The target was an SHSP (small heat shock protein) domain-containing protein from an unclassified member of the Planctomycetota, and the binder was a 126-residue nanobody.

Target sequence: MTDIMHRVLHSSFSTGQKPPDWVPAVDISEMCDHWEVIVELAGVRHDDIEVYTENRHLTITGWRHDPSSPEKVRLHQMEIEQGQFRRRVLLPAGVDEDAITARYRDGLLRVRIPKH

Starting nanobody: QVQLVESGGGLVQAGGSLRLSCAVSGRSLINGIAGWFRQAPGKEREFVATIYMRDGSTLYADSVKGRFTISRDTAKNMVFLQMNSLKIEDTALYYCAVRQSLIPNFRFDPRRYHYWGQGTQVTVSS

Backbone model:
């Protein structure tokens, strides 16, 4: 069972929390001394991002505002997801949670997760 | 469980100084944002100062800039508020609060802080 599929089902039924409006794409890479989690958040403002750890999970949540002009008279196609987002990632064993860092630039949130 | 214990409050004359301390147990603050808030009787809780524990970056309310200094001791899991040039309007119950965050945003909003102490009273007399 994939992590994405399990998360979607559980967020709808088991948590009691409102499901997010969308779920950002994530890449997870492993290096010799750390893991890197890259979250695609194009158009999300820095102040609208929350990223934290709790109960062995990394949580990325926040809000993406409507990117379109308020002057529009008609929508012909609308594919860019907006509103509340949330992604949760189970932390691997053997990580140093106290040394986790994150930075946001160019619409990418990069989380560095050092190994012990 | 996370516990926050404030200390260092008391009675002081205007122009005087106090240093508040906040000891946090149950979770390391290294990935946290800590803050001081205050509430005078009949008023809403207001932001005073905040510090990002990892890099020491700080933010202050305009009413206390230049007079108050927030600082941290990450090894002891402690946060401090040095209050100089105290004014009668600084009289309030002072709270320590913490949240976990990997980036330093939403630091002034009390609704973003997950853990709170019971508060320590600061009373400034003329």
């Amino acid at each position: 069972m994939t992590d994405i599929m399990h998360r979607v089902l559980h967020s709808s039924f088991s948590t009691g929390q409102k499901p997010p409006d969308w779920v950002p794409a994530v890449d997870i890479s492993e290096m010799c001394d750390h893991w890197e989690v890259i979250v695609e958040l194009a158009g999300v403002r820095h102040d609208d991002i929350e990223v934290y750890t709790e109960n062995r999970h990394l949580t990325i949540t926040g809000w993406r505002h409507d990117p379109s002009s308020p002057e529009k008279v008609r929508l012909h196609q609308m594919e860019i997801e907006q509103g509340q987002f949330r992604r949760r990632v189970l932390l691997p064993a053997g990580v140093d949670e106290d040394a986790i860092t994150a930075r946001y630039r160019d619409g990418l949130l990069r989380v560095r997760i050092p190994k012990h | 469980q996370v516990q926050l214990v404030e200390s260092g409050g008391g009675l002081v004359q205007a122009g005087g100084s106090l240093r508040l301390s906040c000891a946090v147990s149950g979770r390391s603050l290294i990935n946290g944002i800590a803050g001081w808030f205050r509430q005078a009787p009949g008023k809403e809780r207001e932001f005073v100062a905040t510090i990002y524990m990892r890099d020491g970056s700080t933010l202050y309310a305009d009413s206390v800039k230049g007079r108050f200094t927030i600082s941290r001791d990450t090894a002891k899991n402690m946060v401090f508020l040095q209050m100089n040039s105290l004014k009668i309007e600084d009289t309030a119950l002072y709270y320590c609060a913490v949240r976990q965050s990997l980036i330093p945003n939403f630091r002034f909003d009390p609704r973003r802080y997950h853990y709170w102490g019971q508060g320590t009273q600061v009373t400034v007399s003329s």

The site on the target included a loop (His46 to Asp48), the following strand (Ile49 to Glu54), helical Glu97 and Asp98, and the stretch from Ile100 to Arg103. Numbering is sequential along each chain and follows no antibody scheme. All mutations were in the binder, and each variant was built on the running best and compared with it. Every structure and binding effect was computed, not measured.

## Arg27 to Asn, Ile30 to His

In CDR1, Arg27 grazed target Thr53 and Ile30 rested against target Asp98. The pair was predicted to weaken affinity and was dropped. No reliable pose emerged, so the contacts offered no explanation.

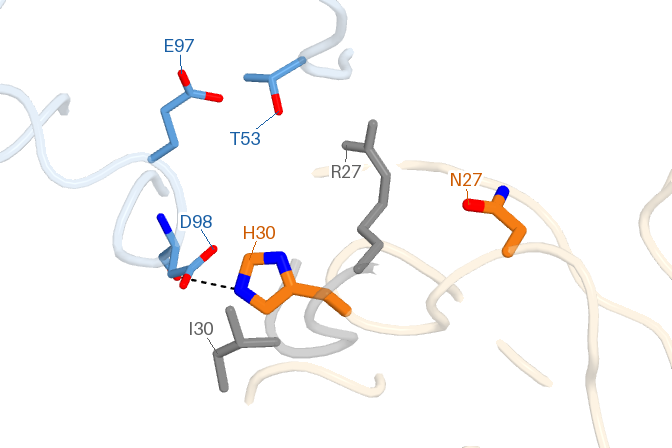
Arg27 to Asn and Ile30 to His near target Thr53, Glu97 and Asp98, with old side chains gray, new ones orange and target residues blue. Each close-up shows one of several predicted models, with close polar atoms joined by dashes; the text follows the consensus of the predictions, so the two can differ.

## Gly32 to Ser

Gly32 in CDR1 had no lasting contact with the target. The short version for Ser: much better predicted binding, making this the running best. Ser32 made no steady contact either, but binder Asn31 gained a hydrogen bond to the target Ile100 backbone, binder Ile103 reached target His46, and binder Arg107 formed a salt bridge with target Glu50. Replacing flexible glycine may have steadied the loops.

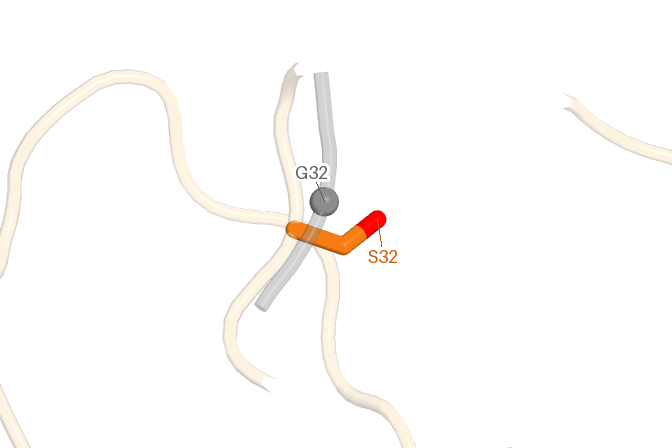
Gly32 to Ser, with no target residue close enough to draw.

## Arg107 to Ser

Arg107 in CDR3 had that salt bridge and a hydrogen bond to the target Asp47 backbone. Modelled binding improved, and Ser107 was carried forward. Serine lost both interactions, but binder Arg112 took over the Asp47 bond and binder Asn105 settled against target His46. The arginines may have been competing for one acidic patch.

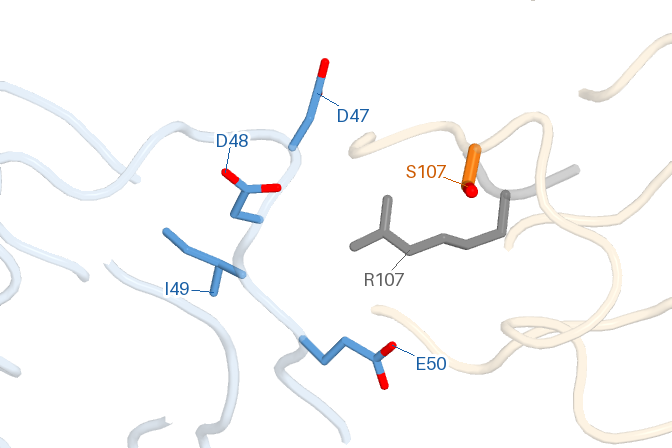
Arg107 to Ser beside target Asp47 and Glu50.

## Ile103 to Asn

Ile103 in CDR3 lay against target His46, Ile49, Val51 and Ala102. In the computed complex, Asn was an affinity-reducing change and was not kept. It hydrogen-bonded to the target Ile49 backbone but gave up the packing. New hydrogen bonds elsewhere apparently could not compensate for a polar group in this largely hydrophobic patch.

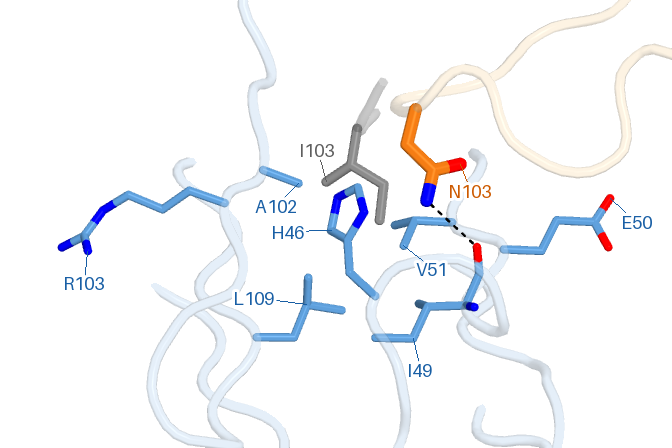
Ile103 to Asn among target His46, Ile49, Val51 and Ala102.

## Gln100 to Leu, Phe108 to Glu

In CDR3, Gln100 leaned on target Tyr52, while Phe108 had no steady partner. Together the mutations strengthened predicted binding and became the running best. Leu100 covered target Tyr52 and Glu54, binder Tyr115 gained a hydrogen bond to that glutamate, and Glu108 stayed unengaged. Leucine plausibly suited the aromatic ring, though neither mutation was tested alone.

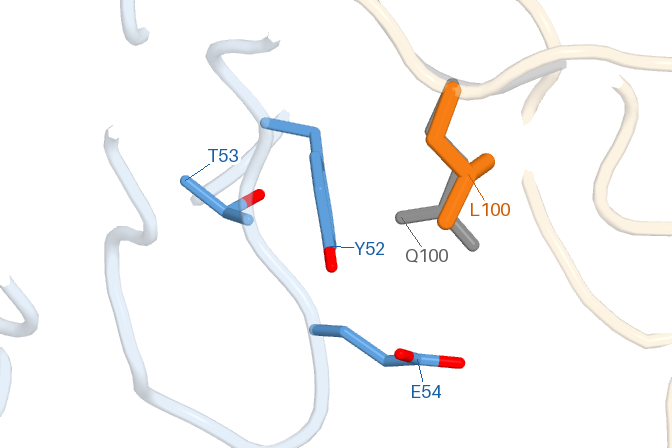
Gln100 to Leu near target Tyr52 and Glu54.

## Arg54 to Tyr

Arg54 in CDR2 hydrogen-bonded to the target Asp98 backbone and lay against target Thr101. The model estimated that Tyr diminished binding, so Arg stayed. Tyrosine kept the Thr101 contact but lost the bond, which probably needed arginine's long, flexible reach.

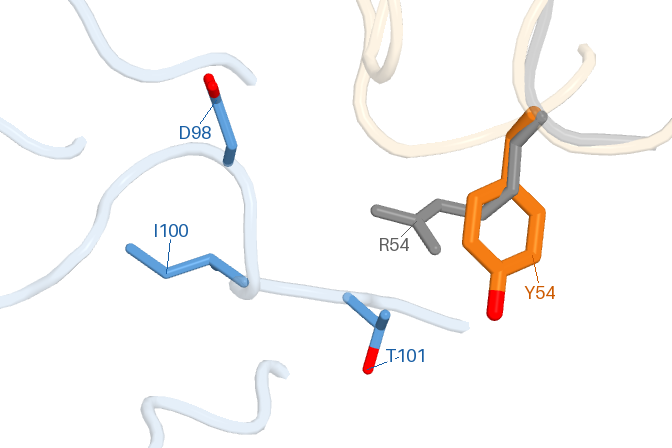
Arg54 to Tyr near target Asp98 and Thr101.

## Leu100 to Gln, Ser107 to Arg

These mutations restored the starting residues at Leu100, which touched target Tyr52 and Glu54, and Ser107, which had no stable contact. Predicted affinity fell sharply, and the pair was discarded. Arg107 regained target Asp47 and Glu50, but Gln100 and binder Tyr115 lost target Glu54, and binder Asn105 left target His46. The salt bridge seemed a poor trade, although the damage could not be divided between the mutations.

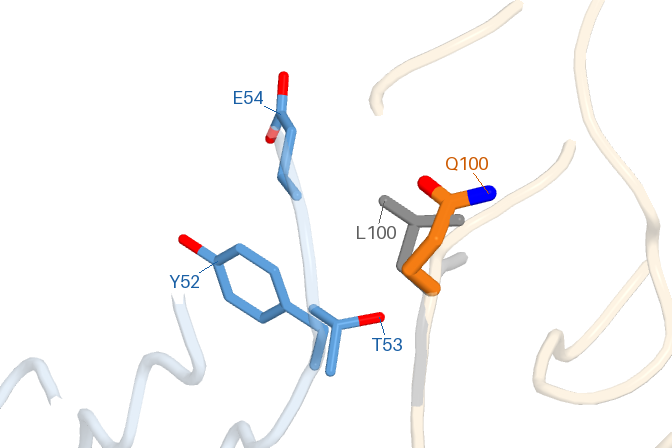
Leu100 to Gln near target Tyr52 and Glu54.

## Ile103 to Leu, Phe106 to Leu

Ile103 occupied the patch around target Ile49 and Val51, and Phe106 in CDR3 brushed target Asp47. The prediction was for essentially no change, and the running best stood. Leu103 kept the packing and extended to target Arg103 and Leu109, while Leu106 had no lasting contact. The hydrophobic character that seemed to matter was preserved.

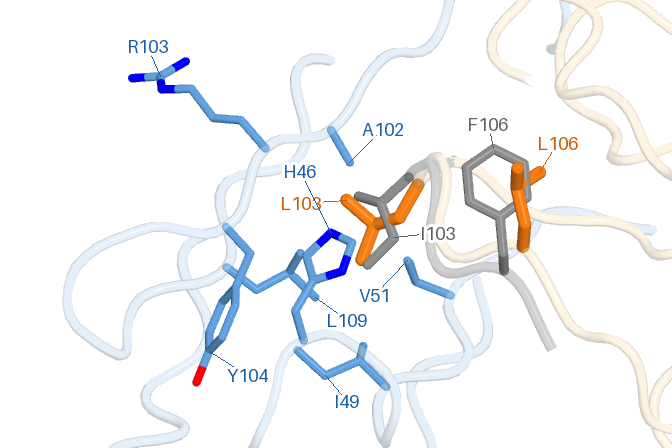
Ile103 to Leu and Phe106 to Leu, with target His46, Ile49, Val51 and Leu109.

## Ile103 to Leu

Here Ile103, against target His46, Ile49, Val51 and Ala102, was replaced alone. Computed binding held steady, and Ile was retained. Leucine also touched target Arg103, Tyr104 and Leu109, but isoleucine presumably filled the patch well enough already.

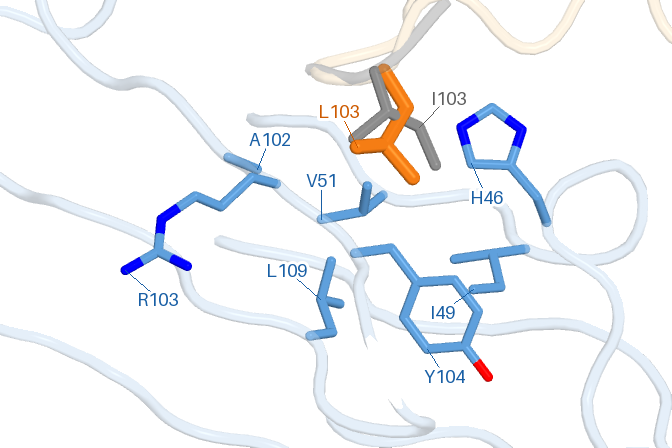
Ile103 to Leu among target Ile49, Val51, Tyr104 and Leu109.

## Asp55 to Gly, Pro104 to Asp

Asp55 in CDR2 had no steady target contact, and Pro104 in CDR3 skimmed target His46. The variant was affinity-neutral in the model and was not adopted. Gly55 remained unengaged, and Asp104 hydrogen-bonded to the histidine, perhaps gaining little over bonding to water.

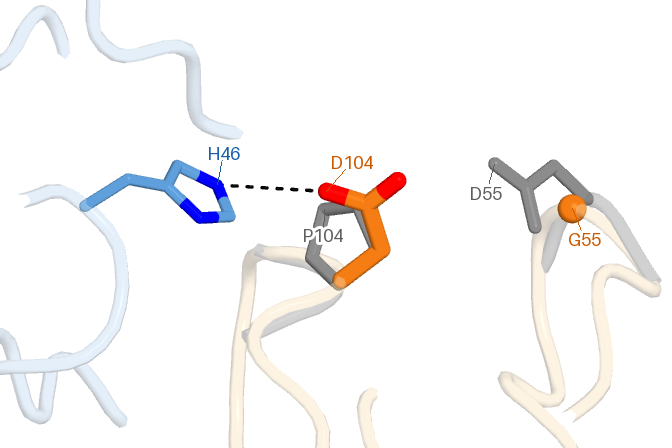
Pro104 to Asp and Asp55 to Gly, with target His46.

## Ile103 to Leu, Pro104 to Asp

Ile103 sat in the hydrophobic patch, with Pro104 just reaching target His46. The combination left predicted binding about unchanged and was set aside. Leu103 again reached target Arg103 and Leu109, but Asp104 only grazed the histidine, suggesting that its earlier hydrogen bond was marginal.

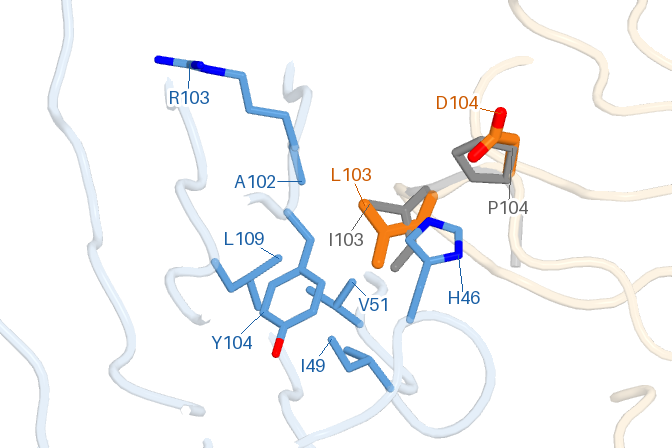
Ile103 to Leu and Pro104 to Asp near target His46, Ile49 and Val51.

## Met53 to Gly

Met53 in CDR2 made no persistent contact. The model estimated no real change in binding, so Met stayed. Gly53 made none either, though binder Arg54 added a bond to the target Ile100 backbone. The methionine side chain appeared dispensable.

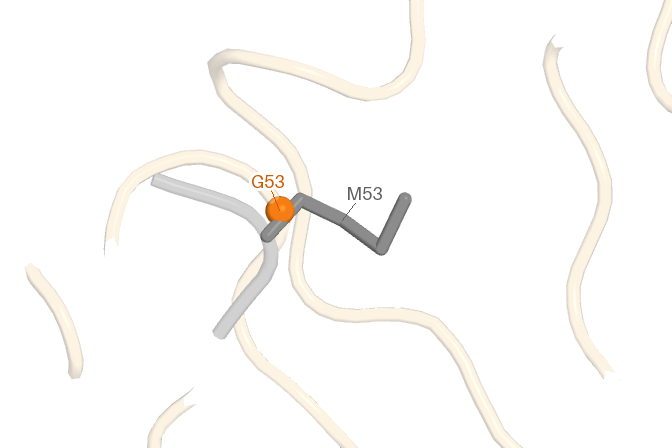
Met53 to Gly, with no target residue in drawing range.

## Ser28 to Arg, Leu102 to Tyr

Ser28 in CDR1 brushed target Asp98. Leu102 in CDR3 bonded backbone to backbone with target Val51 and nestled against target Val51, Tyr52, Ile100 and Ala102. Predicted affinity weakened greatly, and the pair was rejected.

Arg28 formed a salt bridge with target Asp98, and Tyr102 hydrogen-bonded to target Thr53 and the Glu97 backbone. However, Tyr102 lost target Ala102, binder Asn31 lost its bonds to the target backbone, and binder Leu100 left target Glu54. The bulky ring may have displaced its neighbours, though Arg28 could have contributed.

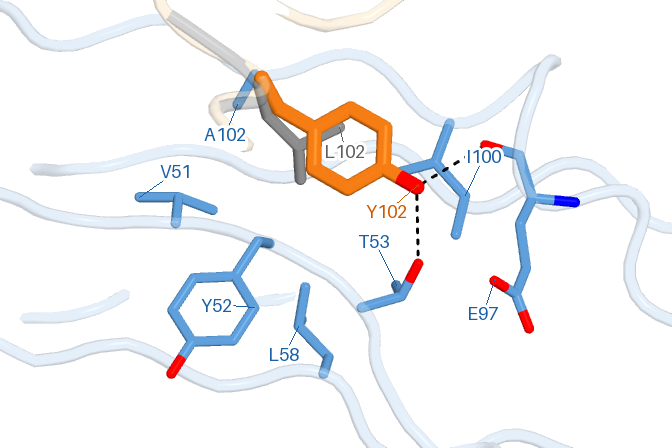
Leu102 to Tyr among target Val51, Thr53, Glu97 and Ile100.

## Pro110 to Glu

Pro110 in CDR3 had no regular target partner. Modelled binding barely moved, and Pro was kept. Glu110 found no partner either, which probably explained the tolerance.

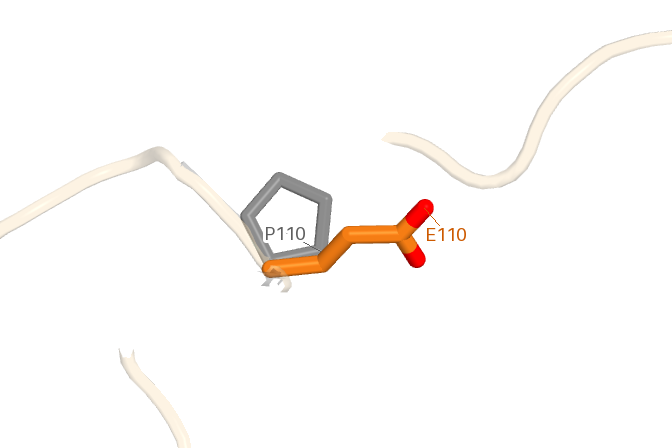
Pro110 to Glu, with no target residue near enough to show.

## Leu100 to Ile, Ser101 to Tyr

Leu100 covered target Tyr52 and Glu54, and Ser101 lightly touched target Val51 and Tyr52. Computed binding deteriorated severely, and neither mutation was kept. The pose was too uncertain to interpret, so crowding against the target strand was only a guess.

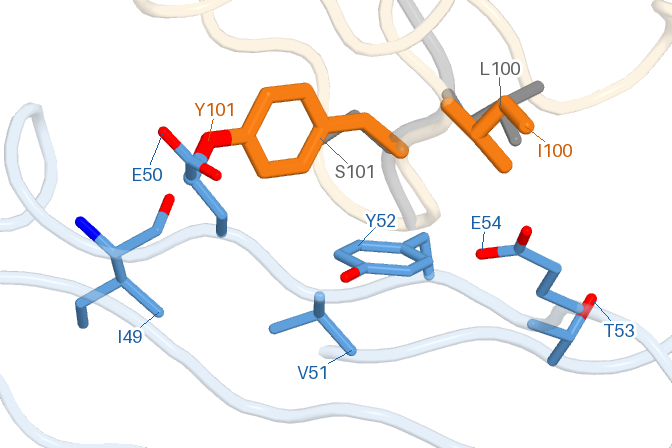
Leu100 to Ile and Ser101 to Tyr along the target strand from Ile49 to Glu54.

## Tyr52 to Phe

The binder's own Tyr52, in CDR2, had no stable contact with the target. Phe was predicted to be affinity-neutral and was not carried forward. It too stayed unengaged, so the hydroxyl seemed unimportant.

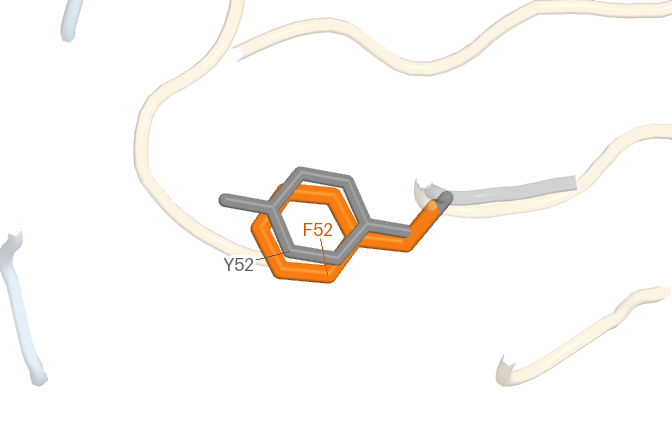
Binder Tyr52 to Phe, with no target residue close enough to draw.

## Asn31 to Arg

Asn31 in CDR1 hydrogen-bonded to the backbone of target Glu97 and Ile100. Arg weakened predicted binding, so Asn remained. Arginine exchanged those bonds for salt bridges with target Glu97 and Asp98 and a hydrogen bond to target Thr53. A short amide holding the backbone was probably worth more than flexible surface charge pairs.

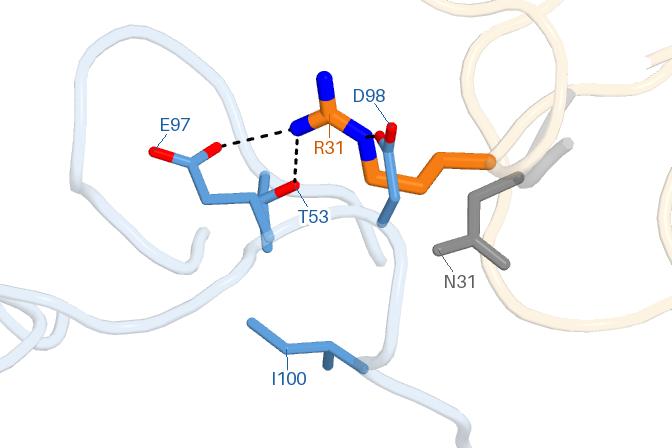
Asn31 to Arg near target Thr53, Glu97, Asp98 and Ile100.

## Leu102 to Gln

Leu102 paired with the target Val51 backbone and contacted target Val51, Tyr52, Ile100 and Ala102. The model estimated that Gln greatly diminished binding, and it was discarded. Glutamine held only Val51, backbone bond included, while binder Asn31 lost target Glu97 and binder Leu100 lost target Glu54. Together with the tyrosine variant, this suggested a need for a nonpolar side chain of about leucine's size.

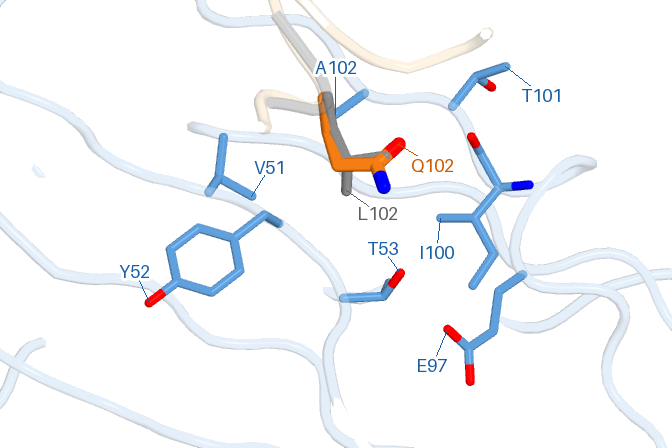
Leu102 to Gln among target Val51, Tyr52, Ile100 and Ala102.

## The final design

The best design carried Gly32 to Ser, Gln100 to Leu, Arg107 to Ser and Phe108 to Glu. It was predicted to bind far better than the start, with a confidently modelled interface.

Final sequence: QVQLVESGGGLVQAGGSLRLSCAVSGRSLINSIAGWFRQAPGKEREFVATIYMRDGSTLYADSVKGRFTISRDTAKNMVFLQMNSLKIEDTALYYCAVRLSLIPNFSEDPRRYHYWGQGTQVTVSS

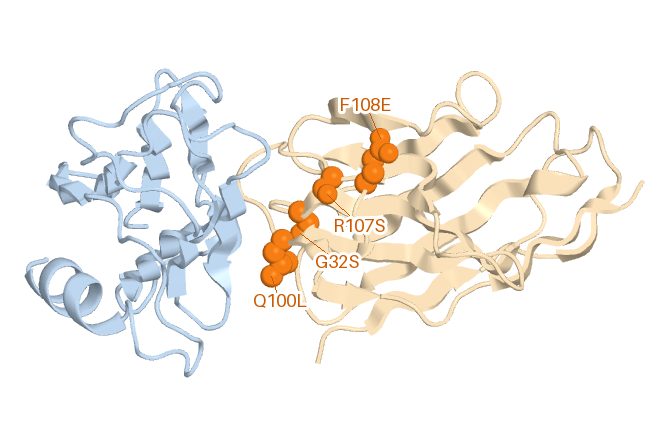
The final complex, with the target pale blue, the binder pale orange and side chains that differ from the start as orange spheres.

The predictions favored a hydrophobic CDR3 along the target's Ile49 to Glu54 strand. Binder position 102 did best as leucine, paired with the target Val51 backbone, while 103 accepted isoleucine or leucine. The better variants also had Leu100 over target Tyr52 and Glu54. Around this core, the predictions favored binder Asn31 and Arg54 bonding to the target backbone between Glu97 and Ile100, Ser over Gly at binder 32, and Ser at binder 107, leaving binder Arg112 to pair with target Glu50.

They disfavored polar side chains at binder 102 and 103, and probably extra bulk at 101 or 102. Added salt bridges were no reliable guide, since they repeatedly came with the loss of packing or backbone hydrogen bonds and with weaker predicted binding.